The starting design is an antibody Fv modelled against a DUF3024 domain-containing protein from Vibrio. All structures and binding outcomes here come from computation, not from measurement.

Target: MPFSKFEHARYNKMLNTFIEELRPPANIRHELDIEGELTNQTIEIRESIARWDRPTEKQYRSVAKITYVRTQQCWRLYWMRASGKWEKYDAFYHLEQALEAVRKDQYGCFWG

Starting design: VH: EVQLVESGGGLVQPGGSLRLSCAASGFKIIIDSMHWVRQAPGKGLEWVAGIRVAVGKTYYADSVKGRFTISADTSKNTAYLQMNSLRAEDTAVYYCAREGRFEHGDLDYWGQGTLVTVSS VL: DIQMTQSPSSLSASVGDRVTITCRASQDIDIDLAWYQQKPGKAPKLLISWADRLQSGVPSRFSGSGSGTDFTLTISSLQPEDFATYYCQQNLMSPFTFGQGTKVEIK

Structure prediction before any mutation:
């Protein structure tokens, strides 16, 4: 069951606020930036970087995926392993908690 | 070409403080992660601390947590290790190393190391 | 914390020998395992990332294998310049621990 218009706007605002807190200074963003996208009921957070050998081409690295599971009324947080697999990190009742786990990165799974 | 140059090592008394510097060239440290790894005389490698510079996230070994602080100054392209409350067991050669975030995921460039001796 | 245990602690071998070093993680680390070489008086050098990905400029006689908890570094034909100590390191979660090292001596 997709988000209502109001749910989507609320969660997208929360995501955008979180991303702005995490982004590098504006003068660096052409080289490295942090991006977030809410699609359906899933948030994906990525790093983007200009290639040193091809500075006009961007390379993306997945950092976190946060999916709302309506039947469980929770947000499931995943992190990207080197193998390319999404690994379950934890589940939270509130999106704020999942975003804070990504920000704190207690174990170095997201940014380490 | 990527280069890392450590400085700031020396002799210090137990309980004292020391600040190590790692000057980077050939890349911008904000793009990658920076780490400190130490090696006590005749011993193996011990990971000490890391920083993901772009997002300001820091990570520490349990043995140094609360006493050491890793930081970076992107305007100087330099990482630092502030070492407080030093103990004899902190005596080691301290290396800084780069973690390439998009091509690798491991410590692909290392400095030459700087010696820290903690002795009465 | 994830402990990394290497075996053996040291070994002696002749030029041309096949050398195998193992590394065991105390929990599943998938493929987040690197191998480093360190010669006396020098900084470590990255050989292998993600358990089996050879770094640029590393001779093809070096190879890595494994996933989960058990990993292997192999030198297919030992050369005089391979005299060194070898370390594994897990890069799954902080603290990003090293193994204790394996010293390879050439007879």
């Amino acid at each position: 069951m997709p988000f209502s218009k109001f749910e989507h706007a609320r969660y997208n605002k929360m995501l955008n606020t979180f991303i702005e807190e995490l982004r590098p200074p504006a003068n660096i963003r052409h080289e490295l930036d942090i991006e977030g996208e809410l699609t359906n009921q899933t948030i994906e957070i990525r790093e983007s970087i200009a290639r040193w050998d091809r500075p006009t081409e961007k390379q993306y690295r997945s950092v976190a995926k946060i999916t709302y599971v309506r039947t469980q009324q929770c947000w499931r947080l995943y992190w990207m392993r080197a193998s390319g697999k999404w690994e379950k990190y934890d589940a939270f009742y509130h999106l704020e908690q999942a975003l804070e786990a990504v920000r704190k990165d207690q174990y170095g799974c997201f940014w380490g | 070409e990527v280069q890392l140059v450590e400085s700031g090592g020396g002799l210090v008394q137990p309980g004292g403080s020391l600040r190590l510097s790692c000057a980077a060239s050939g890349f911008k440290i904000i793009i990658d992660s920076m780490h400190w790894v130490r090696q006590a005389p005749g011993k193996g490698l011990e990971w000490v601390a890391g920083i993901r510079v772009a997002v300001g996230k820091t990570y520490y070994a349990d043995s140094v947590k609360g006493r050491f602080t890793i930081s970076a100054d992107t305007s100087k392209n330099t990482a630092y290790l502030q070492m407080n409350s030093l103990r004899a067991e902190d005596t080691a050669v301290y290396y800084c190393a780069r973690e390439g975030r998009f091509e690798h995921g491991d410590l692909d460039y290392w400095g030459q190391g700087t010696l820290v001796t903690v002795s009465s | 914390d994830i402990q990394m245990t290497q075996s053996p602690s040291s070994l002696s071998a002749s030029v041309g020998d096949r050398v195998t070093i193992t590394c065991r993680a105390s929990q599943d680390i998938d493929i987040d395992l690197a191998w480093y070489q360190q010669k006396p008086g020098k900084a470590p050098k990255l050989l292998i990332s993600w358990a089996d990905r050879l770094q640029s400029g590393v001779p093809s006689r070096f190879s890595g294998s494994g996933s989960g908890t058990d990993f292997t570094l192999t030198i297919s034909s030992l050369q005089p310049e391979d005299f060194a100590t070898y370390y594994c390191q897990q890069n799954l979660m902080s603290p990003f621990t090293f193994g204790q090292g394996t010293k390879v001596e050439i007879k």

Numbering runs sequentially along each chain, not by an antibody scheme. Binder residues carry VH or VL, and all others belong to the target.

CDR-H1 rests on Ile28, Glu31 and Leu32, while CDR-H2 reaches from Leu32 and Glu47 to the C-terminal loop, which ends in Trp111 and Gly112. CDR-H3 lies on the strands bearing Ile49 and Arg61. VL covers the stretch from Trp79 to Ser83 and meets the C-terminal loop too. Each step is compared with the parent, the best design up to that point.

What does VH Tyr59→Ser do? The design ranks far worse. In the parent, this CDR-H2 tyrosine hydrogen-bonds to Asp105 and lies against Gly108, Trp111 and Gly112. With serine, the complex cannot be modelled reliably, so the new contacts are unknown, but the missing ring is a likely cause.

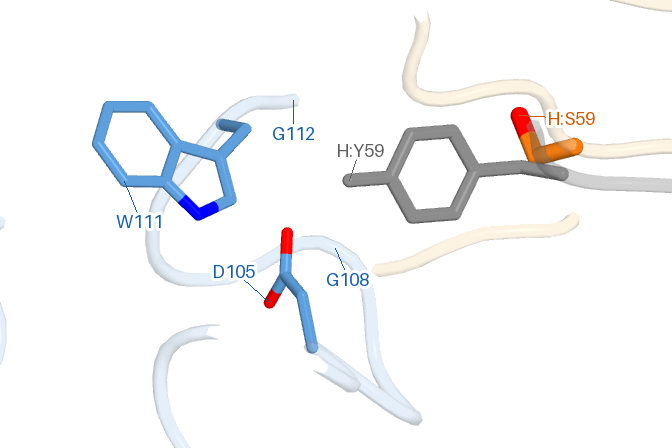
VH Tyr59→Ser near Asp105, Gly108, Trp111 and Gly112, with the old side chain in gray, the new one in orange and target residues in blue. The close-ups each come from a single predicted structure, whose polar contacts are dashed; only those that persist from model to model count as bonds in the text.

How does VL Phe96→Trp fare? It ranks about the same, and the parent stays. Phenylalanine in CDR-L3 touches Gly112, whereas tryptophan makes no lasting contact with the target. That suggests the original contact contributes little.

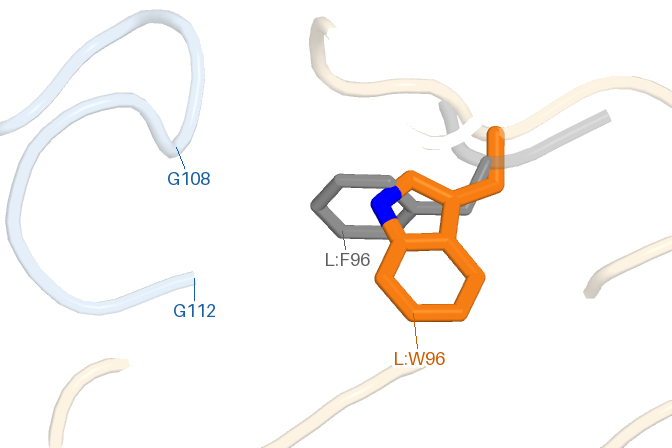
VL Phe96→Trp beside Gly108 and Gly112.

What happens with VL Asp30→Ile? The design is predicted to bind far worse. The CDR-L1 aspartate sits against Arg81 and hydrogen-bonds to Ser83. Isoleucine can neither make that bond nor complement a positive charge. This may explain the drop, though the variant yields no trustworthy structure to inspect.

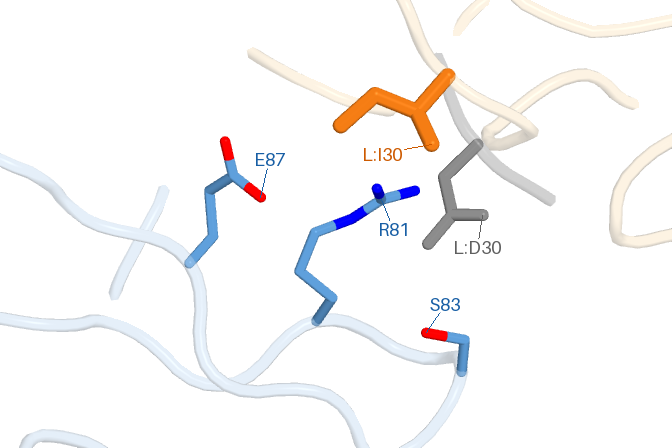
VL Asp30→Ile with Arg81, Ser83 and Glu87.

What is the effect of VL Met93→Arg? It is expected to reduce affinity. Both side chains lie against Tyr107, but with arginine in CDR-L3, VL Asp30 loses its hydrogen bond to Ser83. The cost may therefore arise in the neighbouring loop.

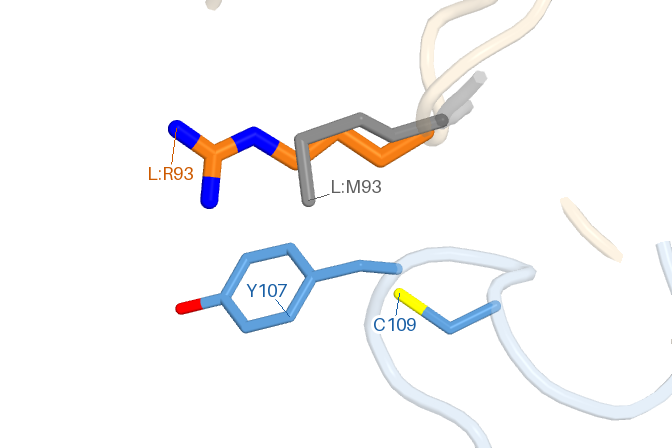
VL Met93→Arg near Tyr107 and Cys109.

How does VL Leu92→Val compare? It ranks better and becomes the parent. Leucine touches Trp79, and the shorter valine touches Arg81 as well. The backbone of VL Ile29 gains a hydrogen bond to Arg81, while VL Asp30 stops packing against it. A compact hydrophobic residue seems to let the arginine settle more favorably.

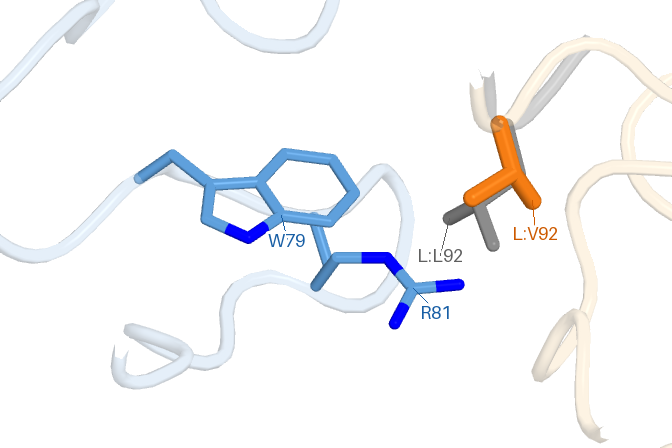
VL Leu92→Val with Trp79 and Arg81.

What comes of VH Ala54→Tyr? This substitution is expected to enhance affinity and is carried forward. Alanine in CDR-H2 reaches only Leu32. Tyrosine adds Pro24 and hydrogen-bonds to Glu47, plausibly suiting a greasy patch with an acid at its edge. Nearby, VH Ile30 gains Pro25, VH Val55 loses Ile34, and VH Lys57 moves its hydrogen bond from the backbone of Arg103 to that of Lys104.

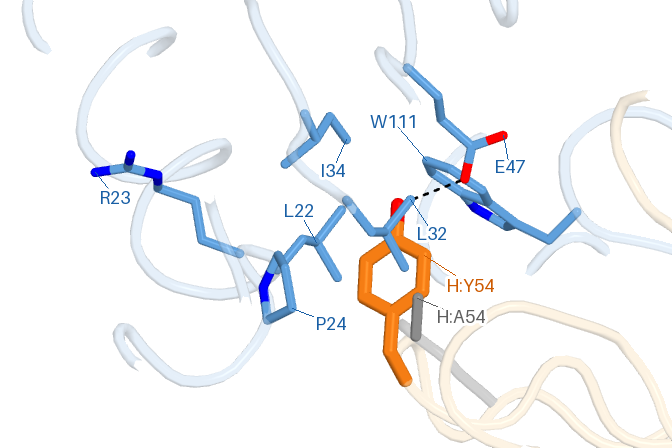
VH Ala54→Tyr among Pro24, Leu32, Glu47 and Trp111.

And VH Val55→Tyr? The result ranks worse. The new ring keeps valine's contact with Trp111, adds Ile34 and hydrogen-bonds to Glu47. However, VH Tyr54 loses Glu47 and turns to the backbone of Leu22 and Arg23, and VH Ile30 leaves Pro25. The adjacent tyrosines appear to compete for one site.

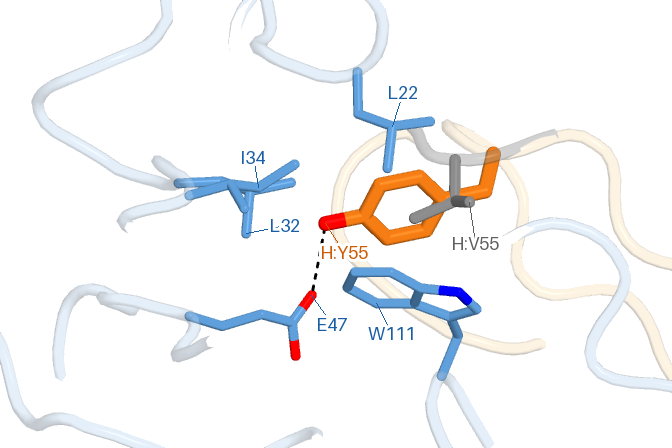
VH Val55→Tyr with Ile34, Glu47 and Trp111.

What about VH Tyr54→Thr/Phe102→Asp? The pair is predicted to bind worse. Threonine retains only Leu32. In CDR-H3, phenylalanine lies across the strands from Glu47 to Ile49 and from Gln59 to Arg61; aspartate keeps only Ile49 from that surface and forms a salt bridge with Arg51. The bridge apparently cannot repay the lost aromatic packing, though the blame cannot be divided between the substitutions.

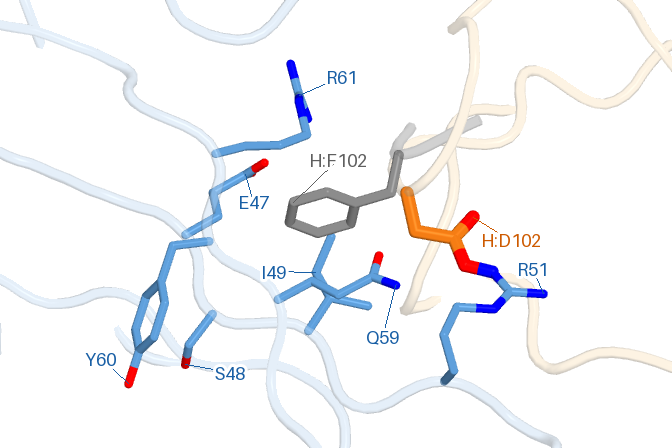
VH Phe102→Asp near Ile49, Arg51, Gln59 and Arg61.

Where does VH Ile30→Leu leave the design? It ranks far worse. Isoleucine in CDR-H1 touches Pro25 and Ile28, and leucine only Ile28. VH Tyr54 also stops packing on Glu47, and VH Tyr59 loses a hydrogen bond to the Gly112 backbone. Branching close to the backbone may matter for the fit, but these modest shifts hardly explain so large a drop.

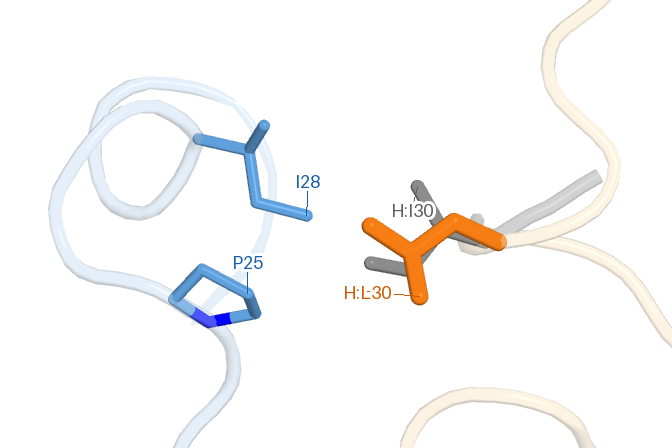
VH Ile30→Leu beside Pro25 and Ile28.

How does VH Val55→Tyr/Glu103→Trp turn out? It is expected to reduce affinity sharply. VH Tyr55 again takes Glu47 from VH Tyr54. In CDR-H3, VH Glu103 had a salt bridge with the target's Arg54, and tryptophan finds no stable partner. Since VH Val55→Tyr alone costs less on the same parent, replacing the glutamate probably adds to the damage.

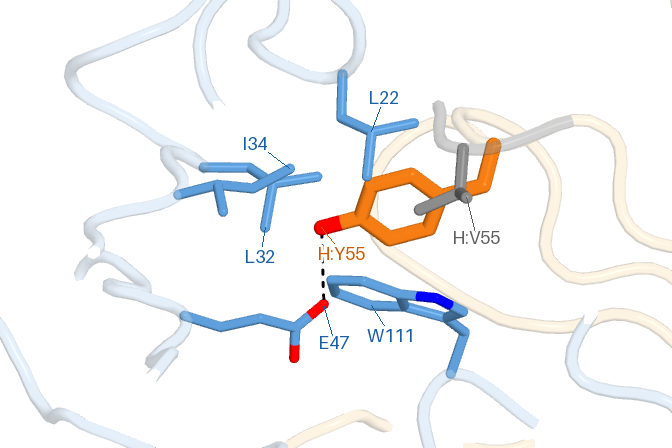
VH Val55→Tyr with Leu32, Ile34, Glu47 and Trp111.

What does VH Lys57→Trp/Glu103→Asn bring? This combination ranks far worse. Where lysine met Lys104, tryptophan spreads over Leu22, Arg103 to Asp105, and Trp111, while VH Arg52 stops packing on Trp111 and VH Tyr59 loses Gly112. Asparagine gives up the salt bridge to Arg54. Crowding in CDR-H2, the lost charge pair, or both could be responsible.

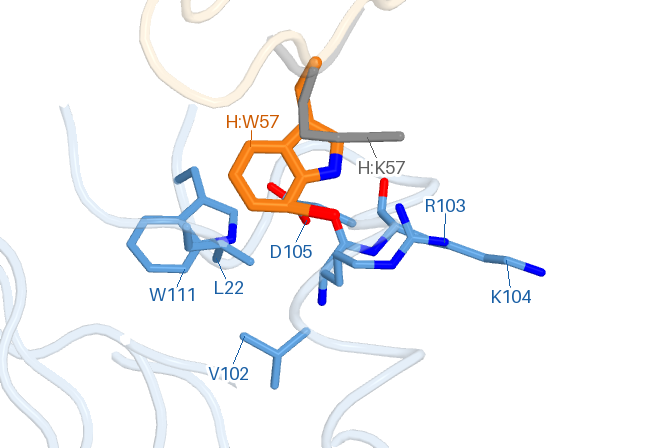
VH Lys57→Trp near Leu22, Arg103, Lys104, Asp105 and Trp111.

What follows from VH Glu99→Arg/Arg101→Thr? The design is predicted to bind better and becomes the parent. In CDR-H3, VH Glu99 only grazed Gly112, while VH Arg101 hydrogen-bonded to its backbone but sat near the like-charged Arg61. Now VH Arg99 supplies that bond and VH Thr101 rests on Ile49, although VH Phe102 loses Tyr60 and Arg61. Moving the positive charge probably eases repulsion while keeping hold of the chain's end, but neither substitution is tested alone.

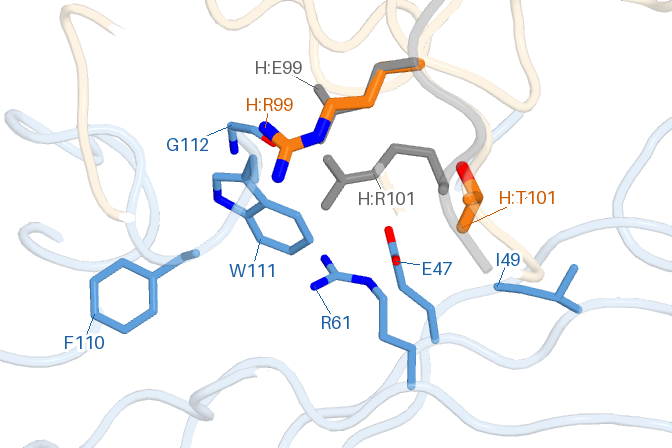
VH Glu99→Arg/Arg101→Thr with Ile49, Arg61, Trp111 and Gly112.

How does the design respond to VH Tyr59→Val? It ranks worse. Valine loses the hydrogen bond to Asp105 and only brushes the stretch from there to Gly108. VH Arg99 also loses its hydrogen bond to Gly112. Like serine, valine seems too small to cover this loop.

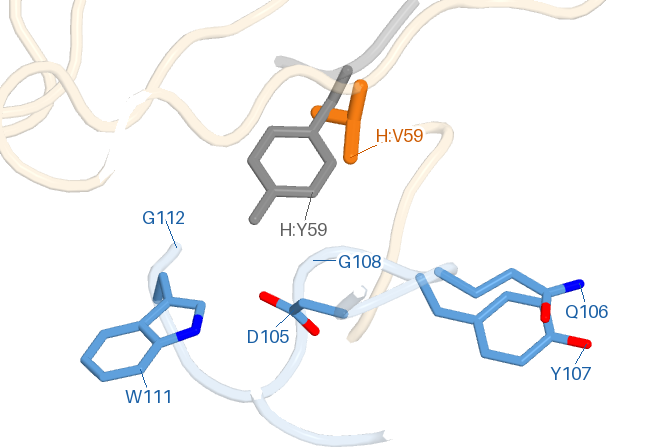
VH Tyr59→Val beside the loop from Asp105 to Gly112.

And with VH Tyr59→Phe? Predicted binding is essentially unchanged, so tyrosine stays. Phenylalanine cannot hydrogen-bond to Asp105, yet it lies against Asp105, Gly108, Trp111 and Gly112. Taken with serine and valine, this points to the ring as the important part, probably because glycines let a flat side chain approach the backbone closely.

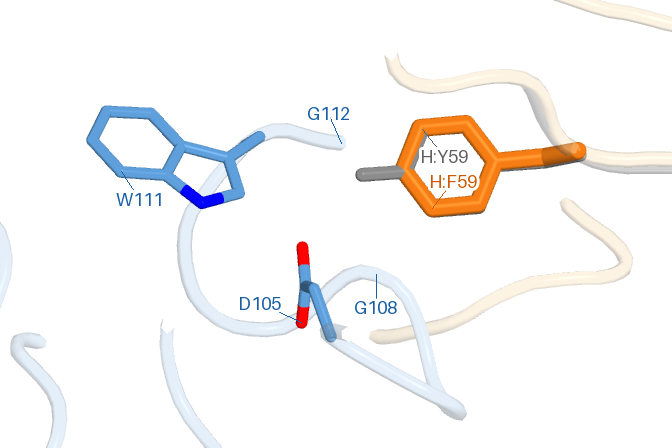
VH Tyr59→Phe with Asp105, Gly108, Trp111 and Gly112.

What does VH Lys57→Val change? It ranks better and is carried forward. Lysine touched Lys104 and Asp105 and hydrogen-bonded to the Lys104 backbone, whereas valine simply rests on Trp111. A small hydrophobic group may suit the indole without crowding it, and it also removes a positive charge from beside Arg103 and Lys104.

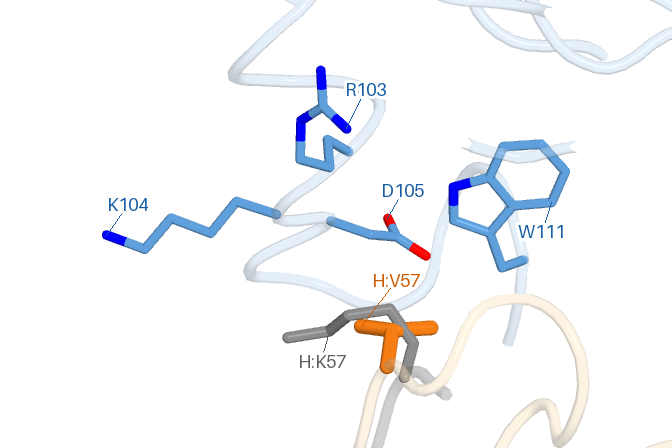
VH Lys57→Val near Arg103, Lys104, Asp105 and Trp111.

How does VH Ile31→Phe/Tyr54→Arg perform? The pair is predicted to bind far worse. Phenylalanine touches Glu31 and Leu32, as isoleucine did. Arginine keeps Pro24 and Leu32, bonds to the Leu22 backbone and forms a salt bridge with Glu47. But VH Lys28 loses its salt bridge to Glu31, and VH Ile30 leaves Pro25. CDR-H1 seems to be unseated, and either substitution could be the cause.

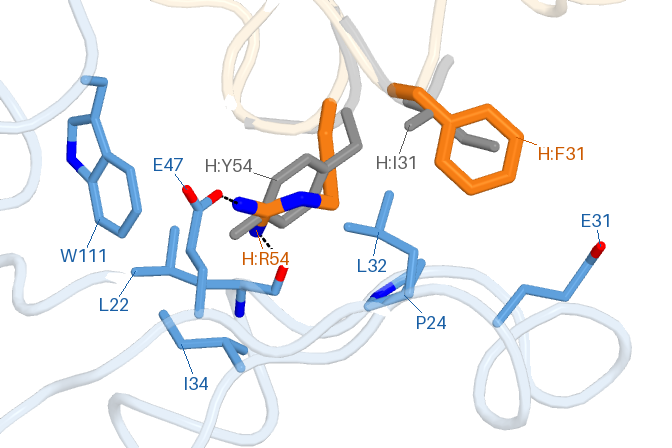
VH Ile31→Phe/Tyr54→Arg with Pro24, Glu31, Leu32 and Glu47.

What is the outcome of VH Tyr54→Trp? It is expected to reduce affinity. Tryptophan keeps Pro24 and Leu32 and adds Leu22, Arg23, Ile34 and Trp111, but it lacks tyrosine's hydrogen bond to Glu47. VH Ile30 also loses Pro25. The broader contact apparently does not make up for these losses.

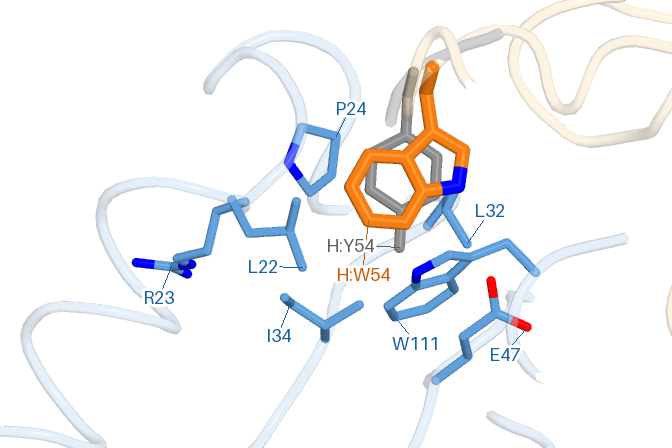
VH Tyr54→Trp among Leu22, Pro24, Leu32, Ile34, Glu47 and Trp111.

The best design overall combines VH Ala54→Tyr/Lys57→Val/Glu99→Arg/Arg101→Thr with VL Leu92→Val. It ranks far better than the start, and its interface is modelled with confidence.

Final design: VH: EVQLVESGGGLVQPGGSLRLSCAASGFKIIIDSMHWVRQAPGKGLEWVAGIRVYVGVTYYADSVKGRFTISADTSKNTAYLQMNSLRAEDTAVYYCARRGTFEHGDLDYWGQGTLVTVSS VL: DIQMTQSPSSLSASVGDRVTITCRASQDIDIDLAWYQQKPGKAPKLLISWADRLQSGVPSRFSGSGSGTDFTLTISSLQPEDFATYYCQQNVMSPFTFGQGTKVEIK

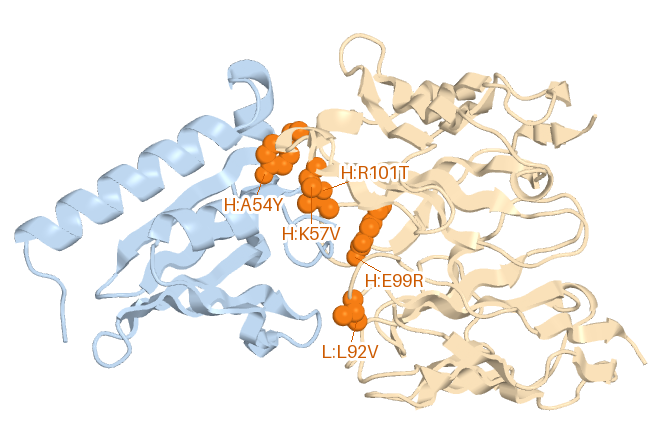
The whole final complex, with the target in pale blue, the binder in pale orange and the side chains that differ from the start as orange spheres.

What does this target want from a binder? At its C-terminal loop, the predictions favor an aromatic ring at VH 59, either tyrosine or phenylalanine, and a small hydrophobic residue at VH 57 against Trp111. They also favor arginine at VH 99 together with threonine at VH 101, which holds Gly112 while keeping that positive charge away from Arg61.

Around Pro24, Leu32 and Glu47, they favor tyrosine at VH 54, supported by valine at VH 55 and isoleucine at VH 30. On the VL side, they favor valine at 92 against Trp79 and Arg81, aspartate at 30 by Ser83, and methionine over arginine at 93. Keeping VH Ile31, VH Phe102 and VH Glu103 looks prudent, though the evidence comes only from paired substitutions.

The predictions argue against small residues at VH 59, a hydrophobic replacement for VL Asp30, and extra bulk at VH 54 or 55 beyond the favored tyrosine and valine. Here, a side chain that touches more of the target often ranks worse when its neighbours lose their contacts in exchange.